A binder for this site on the HD domain-containing protein from Acidovorax faces a mixed surface. Greasy side chains on helices lie among flexible-looking loops and charged groups, so the binder has to cover the nonpolar parts without stripping water from charges that it cannot pair.

The target sequence is: MTDPFVSVDLDTADSPHYLRALTDMADRRTVVADAAIYTDNGIKLVEKGARIDSRLYDRLVQHKLREPIDRHLSIENPVDVPALLAAGQALIAEEALPNMLAEALGPSAARLLAPLRSLPLPAPMACKLTVMRDQRPELFEHSLQMMTVAMFLGIKSGLAERDCSTLAAAALLHDLGVLHMDPAWSDPDQG

The starting design, an 83-residue minibinder, is: SRRRRARLEYSLSIIDRLLDLLGFDDDIIKQKAILIVVVLAQFFYYGDDDSSEEYRRLYRAILEADDPDELADVREEIARAFR

Co-folded model of the target and the binder:
Amino acid sequence: MTDPFVSVDLDTADSPHYLRALTDMADRRTVVADAAIYTDNGIKLVEKGARIDSRLYDRLVQHKLREPIDRHLSIENPVDVPALLAAGQALIAEEALPNMLAEALGPSAARLLAPLRSLPLPAPMACKLTVMRDQRPELFEHSLQMMTVAMFLGIKSGLAERDCSTLAAAALLHDLGVLHMDPAWSDPDQG
Amino acid sequence: SRRRRARLEYSLSIIDRLLDLLGFDDDIIKQKAILIVVVLAQFFYYGDDDSSEEYRRLYRAILEADDPDELADVREEIARAFR
């Protein structure tokens, strides 16, 4: 029986652009295959325990993989719930907009980041967020800012906690698809 | 610009599945959350003083939709506004 979270498979999962970003990240931090990586026709491309790096990109991009690449990776210093909380707290302390929102909420300011504590974060999702933090830090910051704005609106609109959690998750994750796009088309236009 | 629109459309195509796979399974709330994020993203990239009231109006319309038919109408309005 297949675990639903293990089958997190975006239509463009393992796109050339995501594979490039992931293997470039792997030059900067240790990334290890926790299981052997196979092509869809059974060829073993990567041994269990092998370290990933940017030299692997050409082999990965030439094949369709049996599973999404990021299902069985161990990553040094990954984005996890504590990392998201720390990044969100830093954002609130250091950036004008999130700071203003927290000040406007006063005693309720702790609620801005509350949904992160119960966020489901399967390994592929944690990997994608780690790649985003490493390779597209402006998108990572933007995603956290979007979450604080969405939470502020949900709190001020009186949405129930569960609805706020759904809204926060949508906001945090909304740009993950950018990792799978051609950089010429995915670079944010900054207003 | 065309880049921002293409990015948003692609992100929309996967957010619904991501939320389902993470266990956020209430269709009305999920769709409202997605639409709110669409409106917010457009405001971040395209908003100005002249258009801010339209973004506020769309946000309220999303919140006030009581059933799937009303929400579908709001979704169409947003799609046309951001075409």
């Amino acid at each position: 029986m297949t675990d639903p979270f293990v089958s997190v498979d975006l239509d463009t999962a393992d796109s050339p652009h995501y594979l490039r970003a992931l293997t470039d990240m792997a030059d900067r931090r240790t990334v290890v295959a926790d299981a052997a990586i196979y092509t869809d026709n059974g060829i073993k491309l990567v041994e269990k325990g092998a370290r990933i790096d940017s030299r692997l990109y050409d082999r990965l991009v030439q094949h369709k993989l049996r599973e999404p690449i990021d299902r069985h990776l161990s990553i040094e210093n990954p984005v996890d719930v504590p990392a998201l909380l720390a990044a969100g707290q830093a954002l609130i302390a250091e950036e004008a907009l999130p700071n203003m929102l927290a000040e406007a909420l006063g005693p309720s300011a702790a609620r801005l980041l509350a949904p992160l504590r119960s966020l489901p974060l399967p390994a592929p999702m944690a990997c994608k967020l780690t790649v985003m933090r490493d390779q597209r830090p402006e998108l990572f910051e933007h995603s956290l800012q979007m979450m604080t704005v969405a939470m502020f609106l949900g709190i001020k609109s009186g949405l129930a906690e569960r609805d706020c959690s759904t809204l926060a998750a949508a906001a945090l994750l909304h740009d993950l698809g950018v990792l799978h796009m051609d950089p010429a088309w995915s670079d944010p236009d900054q207003g | 610009s065309r880049r921002r629109r293409a990015r948003l459309e692609y992100s929309l195509s996967i957010i619904d599945r991501l939320l389902d796979l993470l266990g956020f399974d209430d269709d009305i709330i999920k769709q409202k959350a997605i639409l709110i994020v669409v409106v917010l993203a457009q405001f971040f990239y395209y908003g100005d003083d002249d258009s801010s009231e339209e973004y506020r109006r769309l946000y309220r319309a999303i919140l006030e939709a009581d059933d799937p038919d009303e929400l579908a109408d709001v979704r169409e309005e947003i799609a046309r506004a951001f075409r």

All structures and outcomes here are computed, with binding judged from predicted complexes and never measured. Every substitution is in the binder, and each design is built on the best design so far and compared with it.

## Design 1: positions 4 and 33

Arginine 4 goes to leucine and alanine 33 to aspartate. Arg4 forms a salt bridge with the target's Asp189, while Ala33, on the binder's second helix, rests against the target's Thr166 and Leu167. The pair makes predicted binding much weaker. No reliable complex emerges. Losing the salt bridge and burying a charge are both plausible causes.

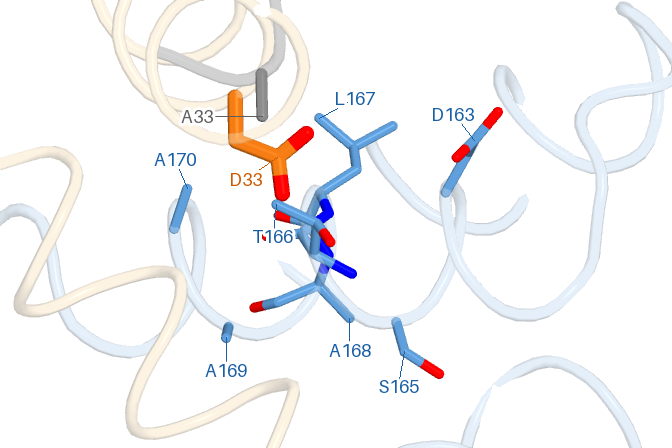
Alanine 33 to aspartate, laid onto the earlier pose near the target's Thr166 and Leu167, with the old side chain gray, the new one orange and target residues blue. Here and below, any dashes link polar atoms that lie close in one sampled model; some don't hold up in repeat predictions, and the text doesn't count them.

## Design 2: positions 6 and 36

Alanine 6 becomes isoleucine and isoleucine 36 becomes leucine. Ala6, on the first helix, has no lasting partner, and Ile36 meets the target's Leu167. In this model, the substitutions appear to leave the binder worse at binding. Ile6 reaches the target's Trp185 and Leu36 keeps Leu167, so the contacts do not explain the decline.

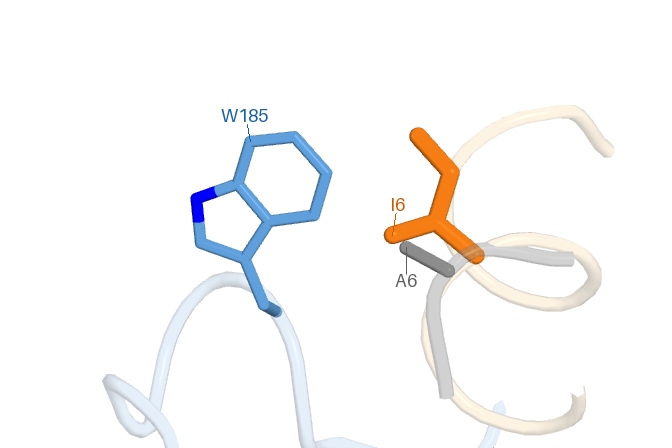
Alanine 6 to isoleucine, with the target's Trp185.

## Design 3: positions 10 and 15

Tyrosine 10 changes to phenylalanine and isoleucine 15 to threonine, both on the first helix. Tyr10 lies against the target's Gly177, His180 and Met181, and Ile15 against its Ala170 and His174. Compared with the best design so far, this produces tighter predicted binding, and both substitutions are carried forward.

Phe10 trades His180 for the target's Phe5 and Val8, while Thr15 keeps the old partners. A ring without a hydroxyl may suit these nonpolar neighbors better, though either substitution could be responsible.

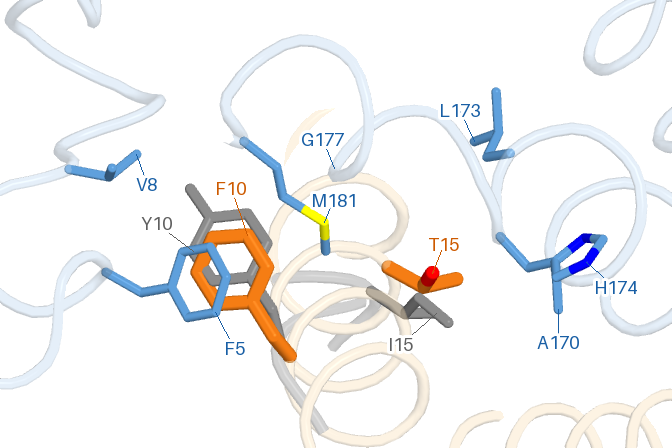
Tyrosine 10 to phenylalanine and isoleucine 15 to threonine, with the target's Phe5, Val8, Ala170, His174, Gly177 and Met181.

## Design 4: positions 12, 18 and 21

The substitutions are leucine 12 to arginine, leucine 18 to phenylalanine and leucine 21 to valine. Leu12 has no steady partner, Leu18 sits among the target's Met125, Leu173 and Leu176, and Leu21 grazes its Asp11. With these, the modelled complex seems about as tightly bound, and none is kept. Phe18 adds the target's Leu10 and Lys128, Val21 meets Leu10, and Arg12 stays uninvolved. Extra contact need not improve a prediction.

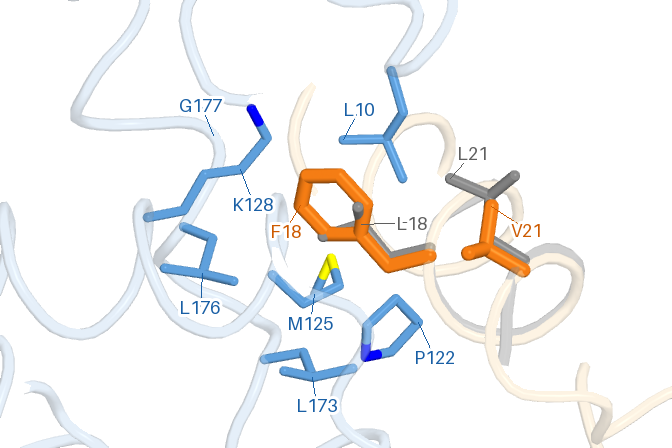
Leucine 18 to phenylalanine and leucine 21 to valine, with the target's Leu10, Met125, Lys128, Leu173 and Leu176.

## Design 5: positions 33 and 44

Alanine 33 goes to leucine and phenylalanine 44 to methionine. Ala33 faces the target's Thr166 and Leu167, and Phe44, farther along the second helix, touches its His142. The pair renders the binder far less potent in the prediction, leaving no dependable placement. Leucine is uncharged, so size may be the trouble at 33, although losing the ring at 44 could also matter.

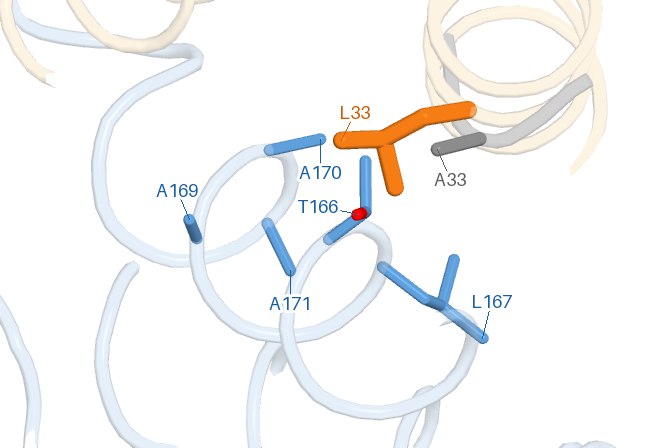
Alanine 33 to leucine, laid onto the earlier pose beside the target's Thr166, Leu167 and Ala170.

## Design 6: positions 6 and 18

Alanine 6 becomes arginine and leucine 18 becomes phenylalanine. Ala6 makes no regular contact, while Leu18 meets the target's Met125, Leu173 and Leu176. If tested, this design is expected to come out ahead of the best design so far, so both substitutions stay.

Phe18 again extends to the target's Leu10 and Lys128, and Arg6 brushes its Trp185. The larger ring may fill this nonpolar patch better, but it brought no net gain in design 4, so its companions seem to matter.

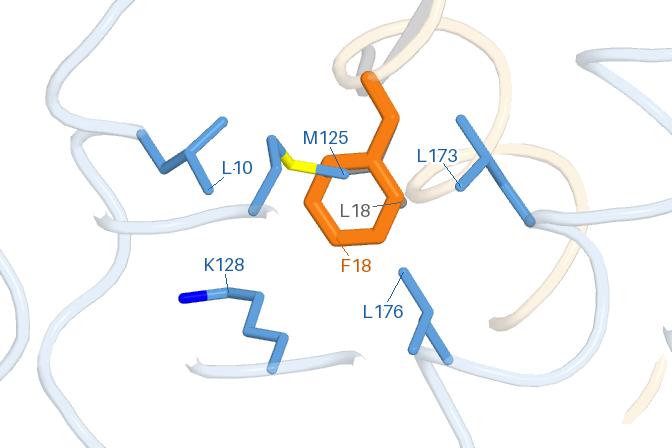
Leucine 18 to phenylalanine, with the target's Leu10, Met125, Lys128, Leu173 and Leu176.

## Design 7: positions 3, 17 and 45

Arginine 3 changes to tyrosine, arginine 17 to histidine and tyrosine 45 to arginine. Each old residue only skims the target: Arg3 at Trp185, Arg17 at Leu10 and Asp11, and Tyr45 at Asp189. The set makes predicted binding stronger and is carried forward.

Tyr3 lies against the target's Met1, Pro4 and Trp185. His17 hydrogen-bonds to the backbone of the target's Leu10, and Arg45 forms salt bridges with its Asp187 and Asp189. The binder's Arg6 also now pairs with the target's Asp3. Firmer, chemically matched contacts with the loops probably explain the gain, though no substitution can be singled out.

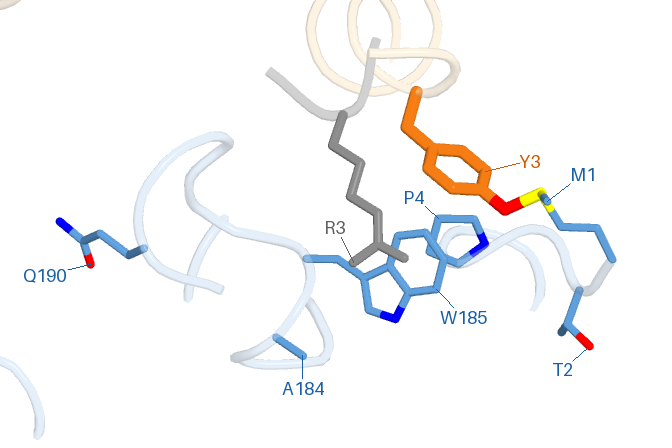
Arginine 3 to tyrosine, with the target's Met1, Pro4 and Trp185.

## Design 8: positions 14, 21 and 39

This design takes isoleucine 14 to serine, leucine 21 to alanine and valine 39 to alanine. Ile14 contacts the target's Leu10, Gly177 and His180, Leu21 grazes its Pro122 and Met125, and Val39 has no steady partner. In this model, the binder appears no better or worse at binding, and the substitutions are dropped. Ser14 makes only glancing contact and neither alanine engages. A new salt bridge from the binder's Arg7 to the target's Asp175 may offset the lost packing.

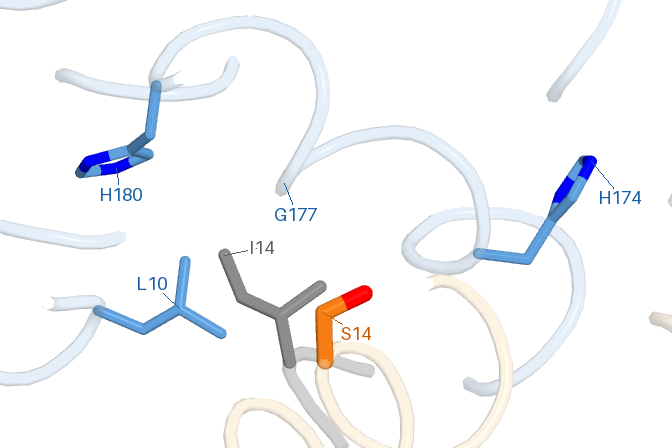
Isoleucine 14 to serine, with the target's Leu10, His174, Gly177 and His180.

## Design 9: positions 44 and 63

Phenylalanine 44 goes to tyrosine and leucine 63 to methionine. Phe44 now nestles against the target's Leu97, Met146 and Val149, while Leu63, on the third helix, brushes its Ser157 and Leu159. Against the best design so far, the pair produces much looser predicted binding.

Tyr44 hydrogen-bonds to the target's Gln145 but loses Val149, and Met63 settles on its Leu159. The binder's Tyr59 also loses its hydrogen bond to the backbone of the target's Leu153. The added hydroxyl may displace the ring from a greasy seat, though Met63 could contribute.

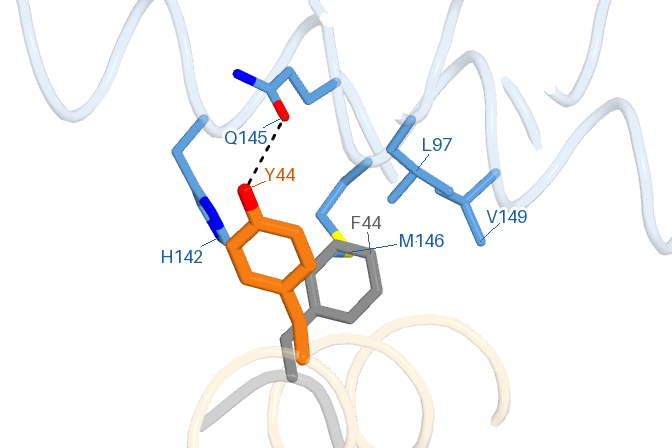
Phenylalanine 44 to tyrosine, with the target's Leu97, Gln145, Met146 and Val149.

## Design 10: positions 21 and 42

Leucine 21 becomes alanine and glutamine 42 becomes glutamate. Leu21 lightly touches the target's Pro122 and Met125, and Gln42 has no regular contact. With this pair, the modelled complex seems far more loosely bound. Neither new residue engages the target, so their contacts offer no explanation. Since design 8 tolerates Ala21, suspicion falls on the added negative charge, perhaps repelled by the target's aspartates.

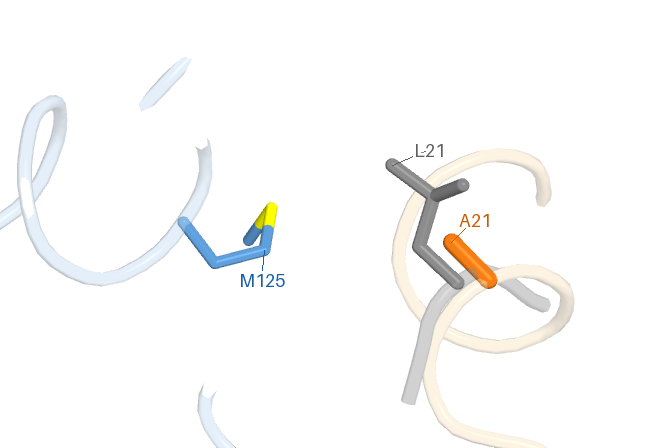
Leucine 21 to alanine, with the target's Met125.

## Design 11: positions 3 and 21

Tyrosine 3 returns to arginine, and leucine 21 changes to glutamine. Tyr3 rests on the target's Met1, Pro4 and Trp185, while Leu21 skims its Pro122 and Met125. This renders the binder neither more nor less potent in the prediction, and neither substitution is kept. Arg3 retains Trp185 and hydrogen-bonds to the backbone of the target's Ala184, which may replace what the ring offers. Gln21 remains peripheral.

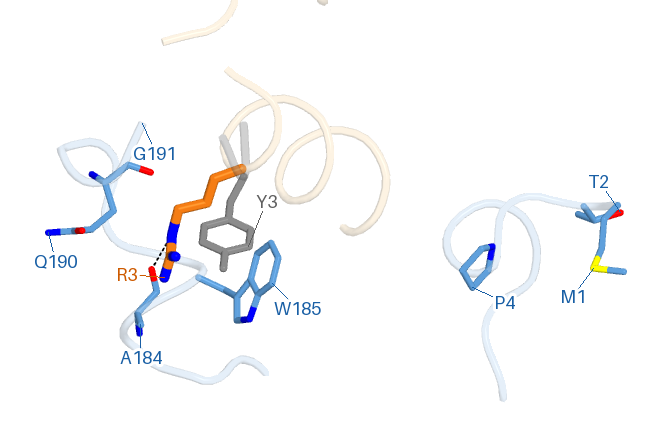
Tyrosine 3 to arginine, with the target's Met1, Pro4, Ala184, Trp185 and Gln190.

## Design 12: positions 7, 21 and 29

The substitutions are arginine 7 to glutamate, leucine 21 to alanine and isoleucine 29 to threonine. Arg7 lies along the target's Phe5 and Pro188, Leu21 grazes its Pro122 and Met125, and Ile29 meets its Asp163 and Thr166. If tested, this design is predicted to fall behind the best design so far, and it is set aside.

Thr29 keeps both partners and Ala21 stays marginal, but Glu7 has only a faint hold. The binder's Arg45 also loses the target's Asp187. Reversing a charge beside this acidic loop is a plausible cause.

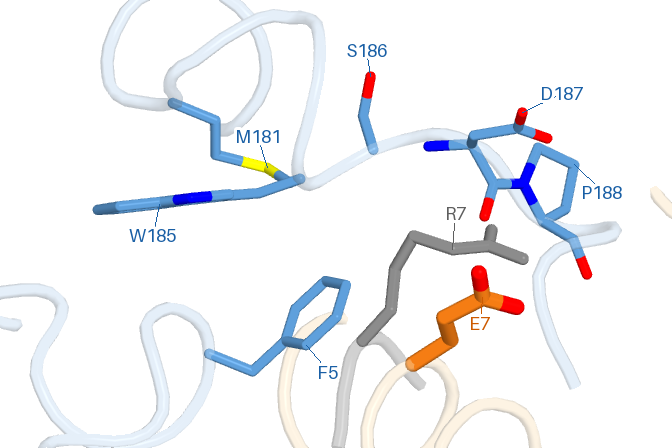
Arginine 7 to glutamate, with the target's Phe5, Ser186, Asp187 and Pro188.

## Design 13: positions 19, 22 and 24

Leucine 19 goes to isoleucine, leucine 22 to methionine and phenylalanine 24 to leucine. Leu19 covers the target's Ala169 and Ala170, and Leu22 fits among its Leu119, Pro120, Pro122, Met125 and Leu173. Phe24, in the loop after the first helix, covers the target's Ser165, Thr166 and Ala169. Together, the substitutions make predicted binding much weaker.

Ile19 loses Ala169, Met22 loses Pro122 and Leu173, and Leu24 touches only Pro120. All remain hydrophobic, which suggests that this patch needs particular shapes.

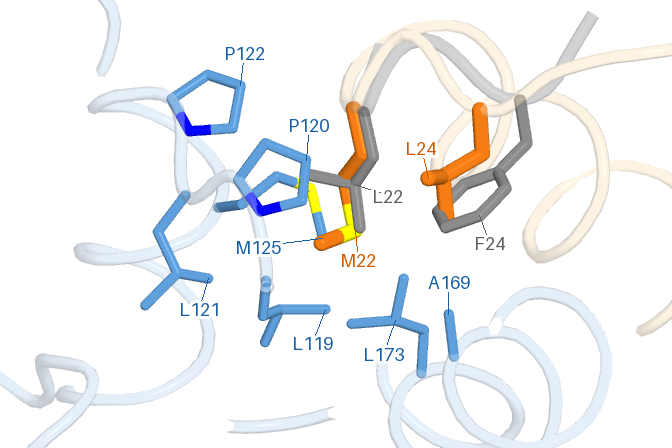
Leucine 22 to methionine and phenylalanine 24 to leucine, with the target's Leu119, Pro120, Pro122, Met125, Ala169 and Leu173.

## Design 14: positions 21 and 29

Leucine 21 becomes alanine and isoleucine 29 becomes threonine. Leu21 brushes the target's Pro122 and Met125, and Ile29 sits against its Asp163 and Thr166. In this model, the pair appears to leave binding about the same, and is not adopted. Ala21 touches Met125, and Thr29, branched like isoleucine, keeps both polar partners. Design 12 differs only by Glu7, so that substitution accounts for its predicted decline.

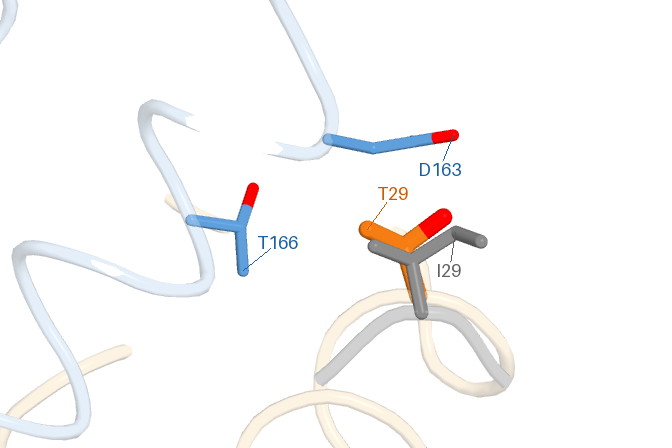
Isoleucine 29 to threonine, with the target's Asp163 and Thr166.

## Design 15: positions 22, 24 and 63

Leucine 22 changes to alanine, phenylalanine 24 to valine and leucine 63 to valine. Leu22 fills the target's patch around Pro120, Met125 and Leu173, Phe24 covers its Ser165, Thr166 and Ala169, and Leu63 skims its Ser157 and Leu159. Relative to the best design so far, this produces far looser predicted binding. The binder finds no trustworthy position, probably because the smaller side chains at 22 and 24 leave the patch unfilled.

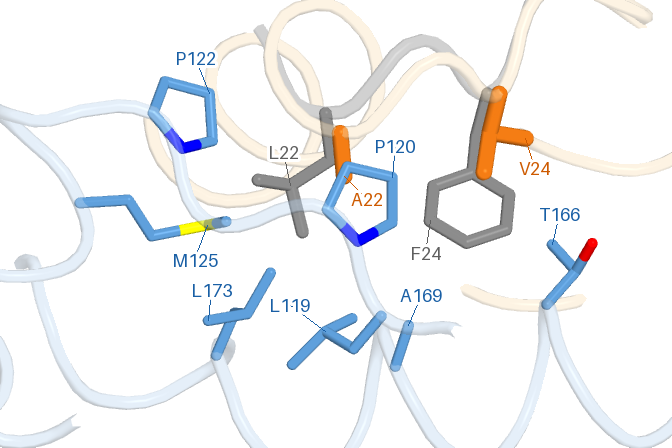
Leucine 22 to alanine and phenylalanine 24 to valine, laid over the target's Pro120, Met125, Thr166, Ala169 and Leu173.

## Design 16: positions 33, 40 and 83

This design takes alanine 33 to glutamate, leucine 40 to alanine and arginine 83 to tyrosine. Ala33 abuts the target's Thr166 and Leu167, Leu40 sits among its Met146, Val149, Ala150 and Leu153, and the terminal Arg83 grazes its Pro188. With these, the modelled complex seems far more loosely bound, and its arrangement is uncertain. Crowding at 33 would fit designs 1 and 5 too, but a cavity at 40 is also a credible cause.

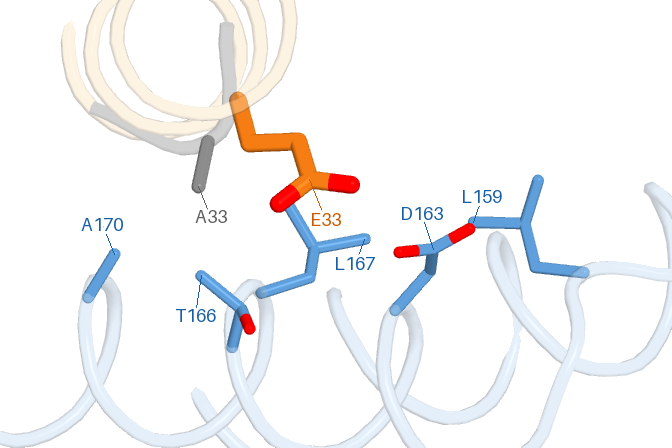
Alanine 33 to glutamate, with the target's Asp163, Thr166, Leu167 and Ala170.

## Design 17: positions 14 and 83

Isoleucine 14 goes to serine and arginine 83 to alanine. Ile14 meets the target's Leu10, Gly177 and His180, and Arg83 brushes its Pro188. The pair renders the binder about equally potent in the prediction, and is not retained. Ser14 keeps only Leu10, and Ala83 has no lasting contact. As in design 8, the bulk of Ile14 looks dispensable.

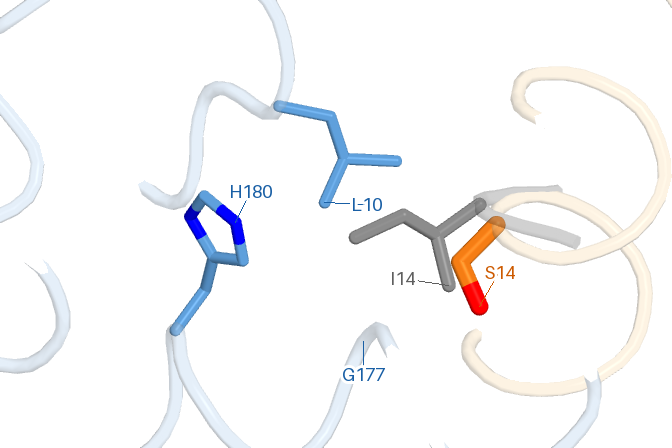
Isoleucine 14 to serine, with the target's Leu10, Gly177 and His180.

## Design 18: positions 6, 11 and 25

Arginine 6 becomes proline, serine 11 becomes glycine and aspartate 25 becomes asparagine. Arg6 pairs with the target's Asp3 and lies on its Phe5, while Ser11 and Asp25 skim its His174 and Arg162, respectively. If tested, this design is expected to land far behind the best design so far.

Pro6 keeps Phe5 but has no charge for Asp3, and Gly11 and Asn25 have no steady partners. The binder shifts, and its Tyr3, Phe10 and Ile14 lose contacts. Proline and glycine both tend to destabilize helices, so the first helix may be compromised.

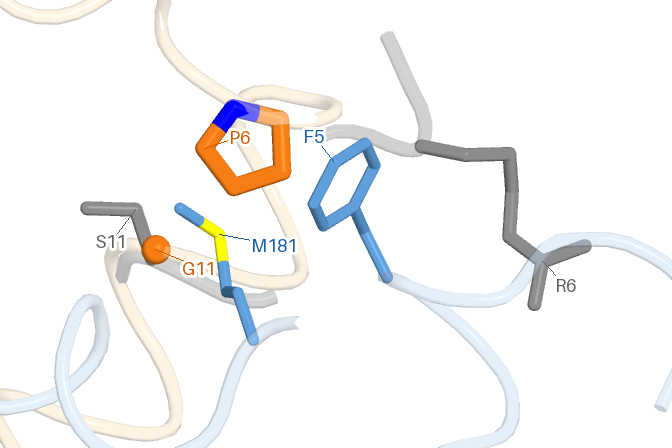
Arginine 6 to proline and serine 11 to glycine, with the old binder laid onto the new pose beside the target's Phe5 and Met181.

## What the target asks of a binder

Design 7 is the best overall, with a confidently modelled interface and far better predicted binding than the start. It combines the substitutions from designs 3, 6 and 7.

Its sequence is: SRYRRRRLEFSLSITDHFLDLLGFDDDIIKQKAILIVVVLAQFFRYGDDDSSEEYRRLYRAILEADDPDELADVREEIARAFR

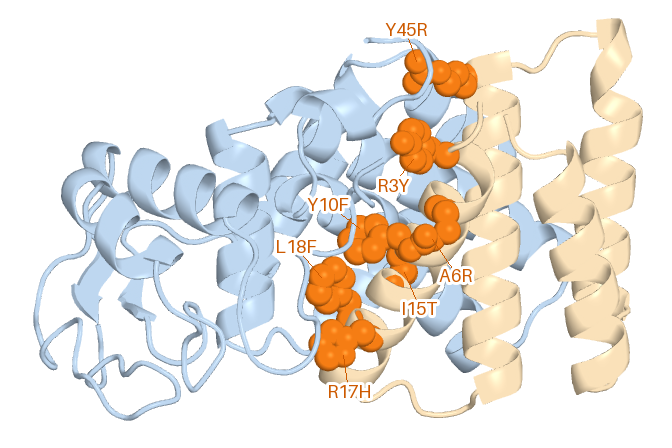
The whole final complex, with the target pale blue, the binder pale orange and side chains that differ from the start as orange spheres.

The predictions favor a closely fitted nonpolar center, although substitutions came in groups and most individual roles are inferred. On the binder, Phe10 and Phe18 supply aromatic surface, while Leu19, Leu22 and Phe24 fit the target around Pro120, Met125 and Ala169. Position 33 appears to need a small residue against the target's Thr166 and Leu167, and Leu40 and Phe44 suit its greasy patch around Met146 and Val149.

At the edges, the predictions favor binder arginines at 6, 7 and 45 near the target's acidic loops, with His17 and Tyr59 hydrogen-bonding to the target's backbone. Binder positions 3, 14, 21, 29 and 83 look more forgiving. The predictions argue against negative charge at 7 and probably 42, bulk at 33, a hydroxyl on the ring at 44, smaller or reshaped side chains at 22, 24 and 40, and proline or glycine within the first helix.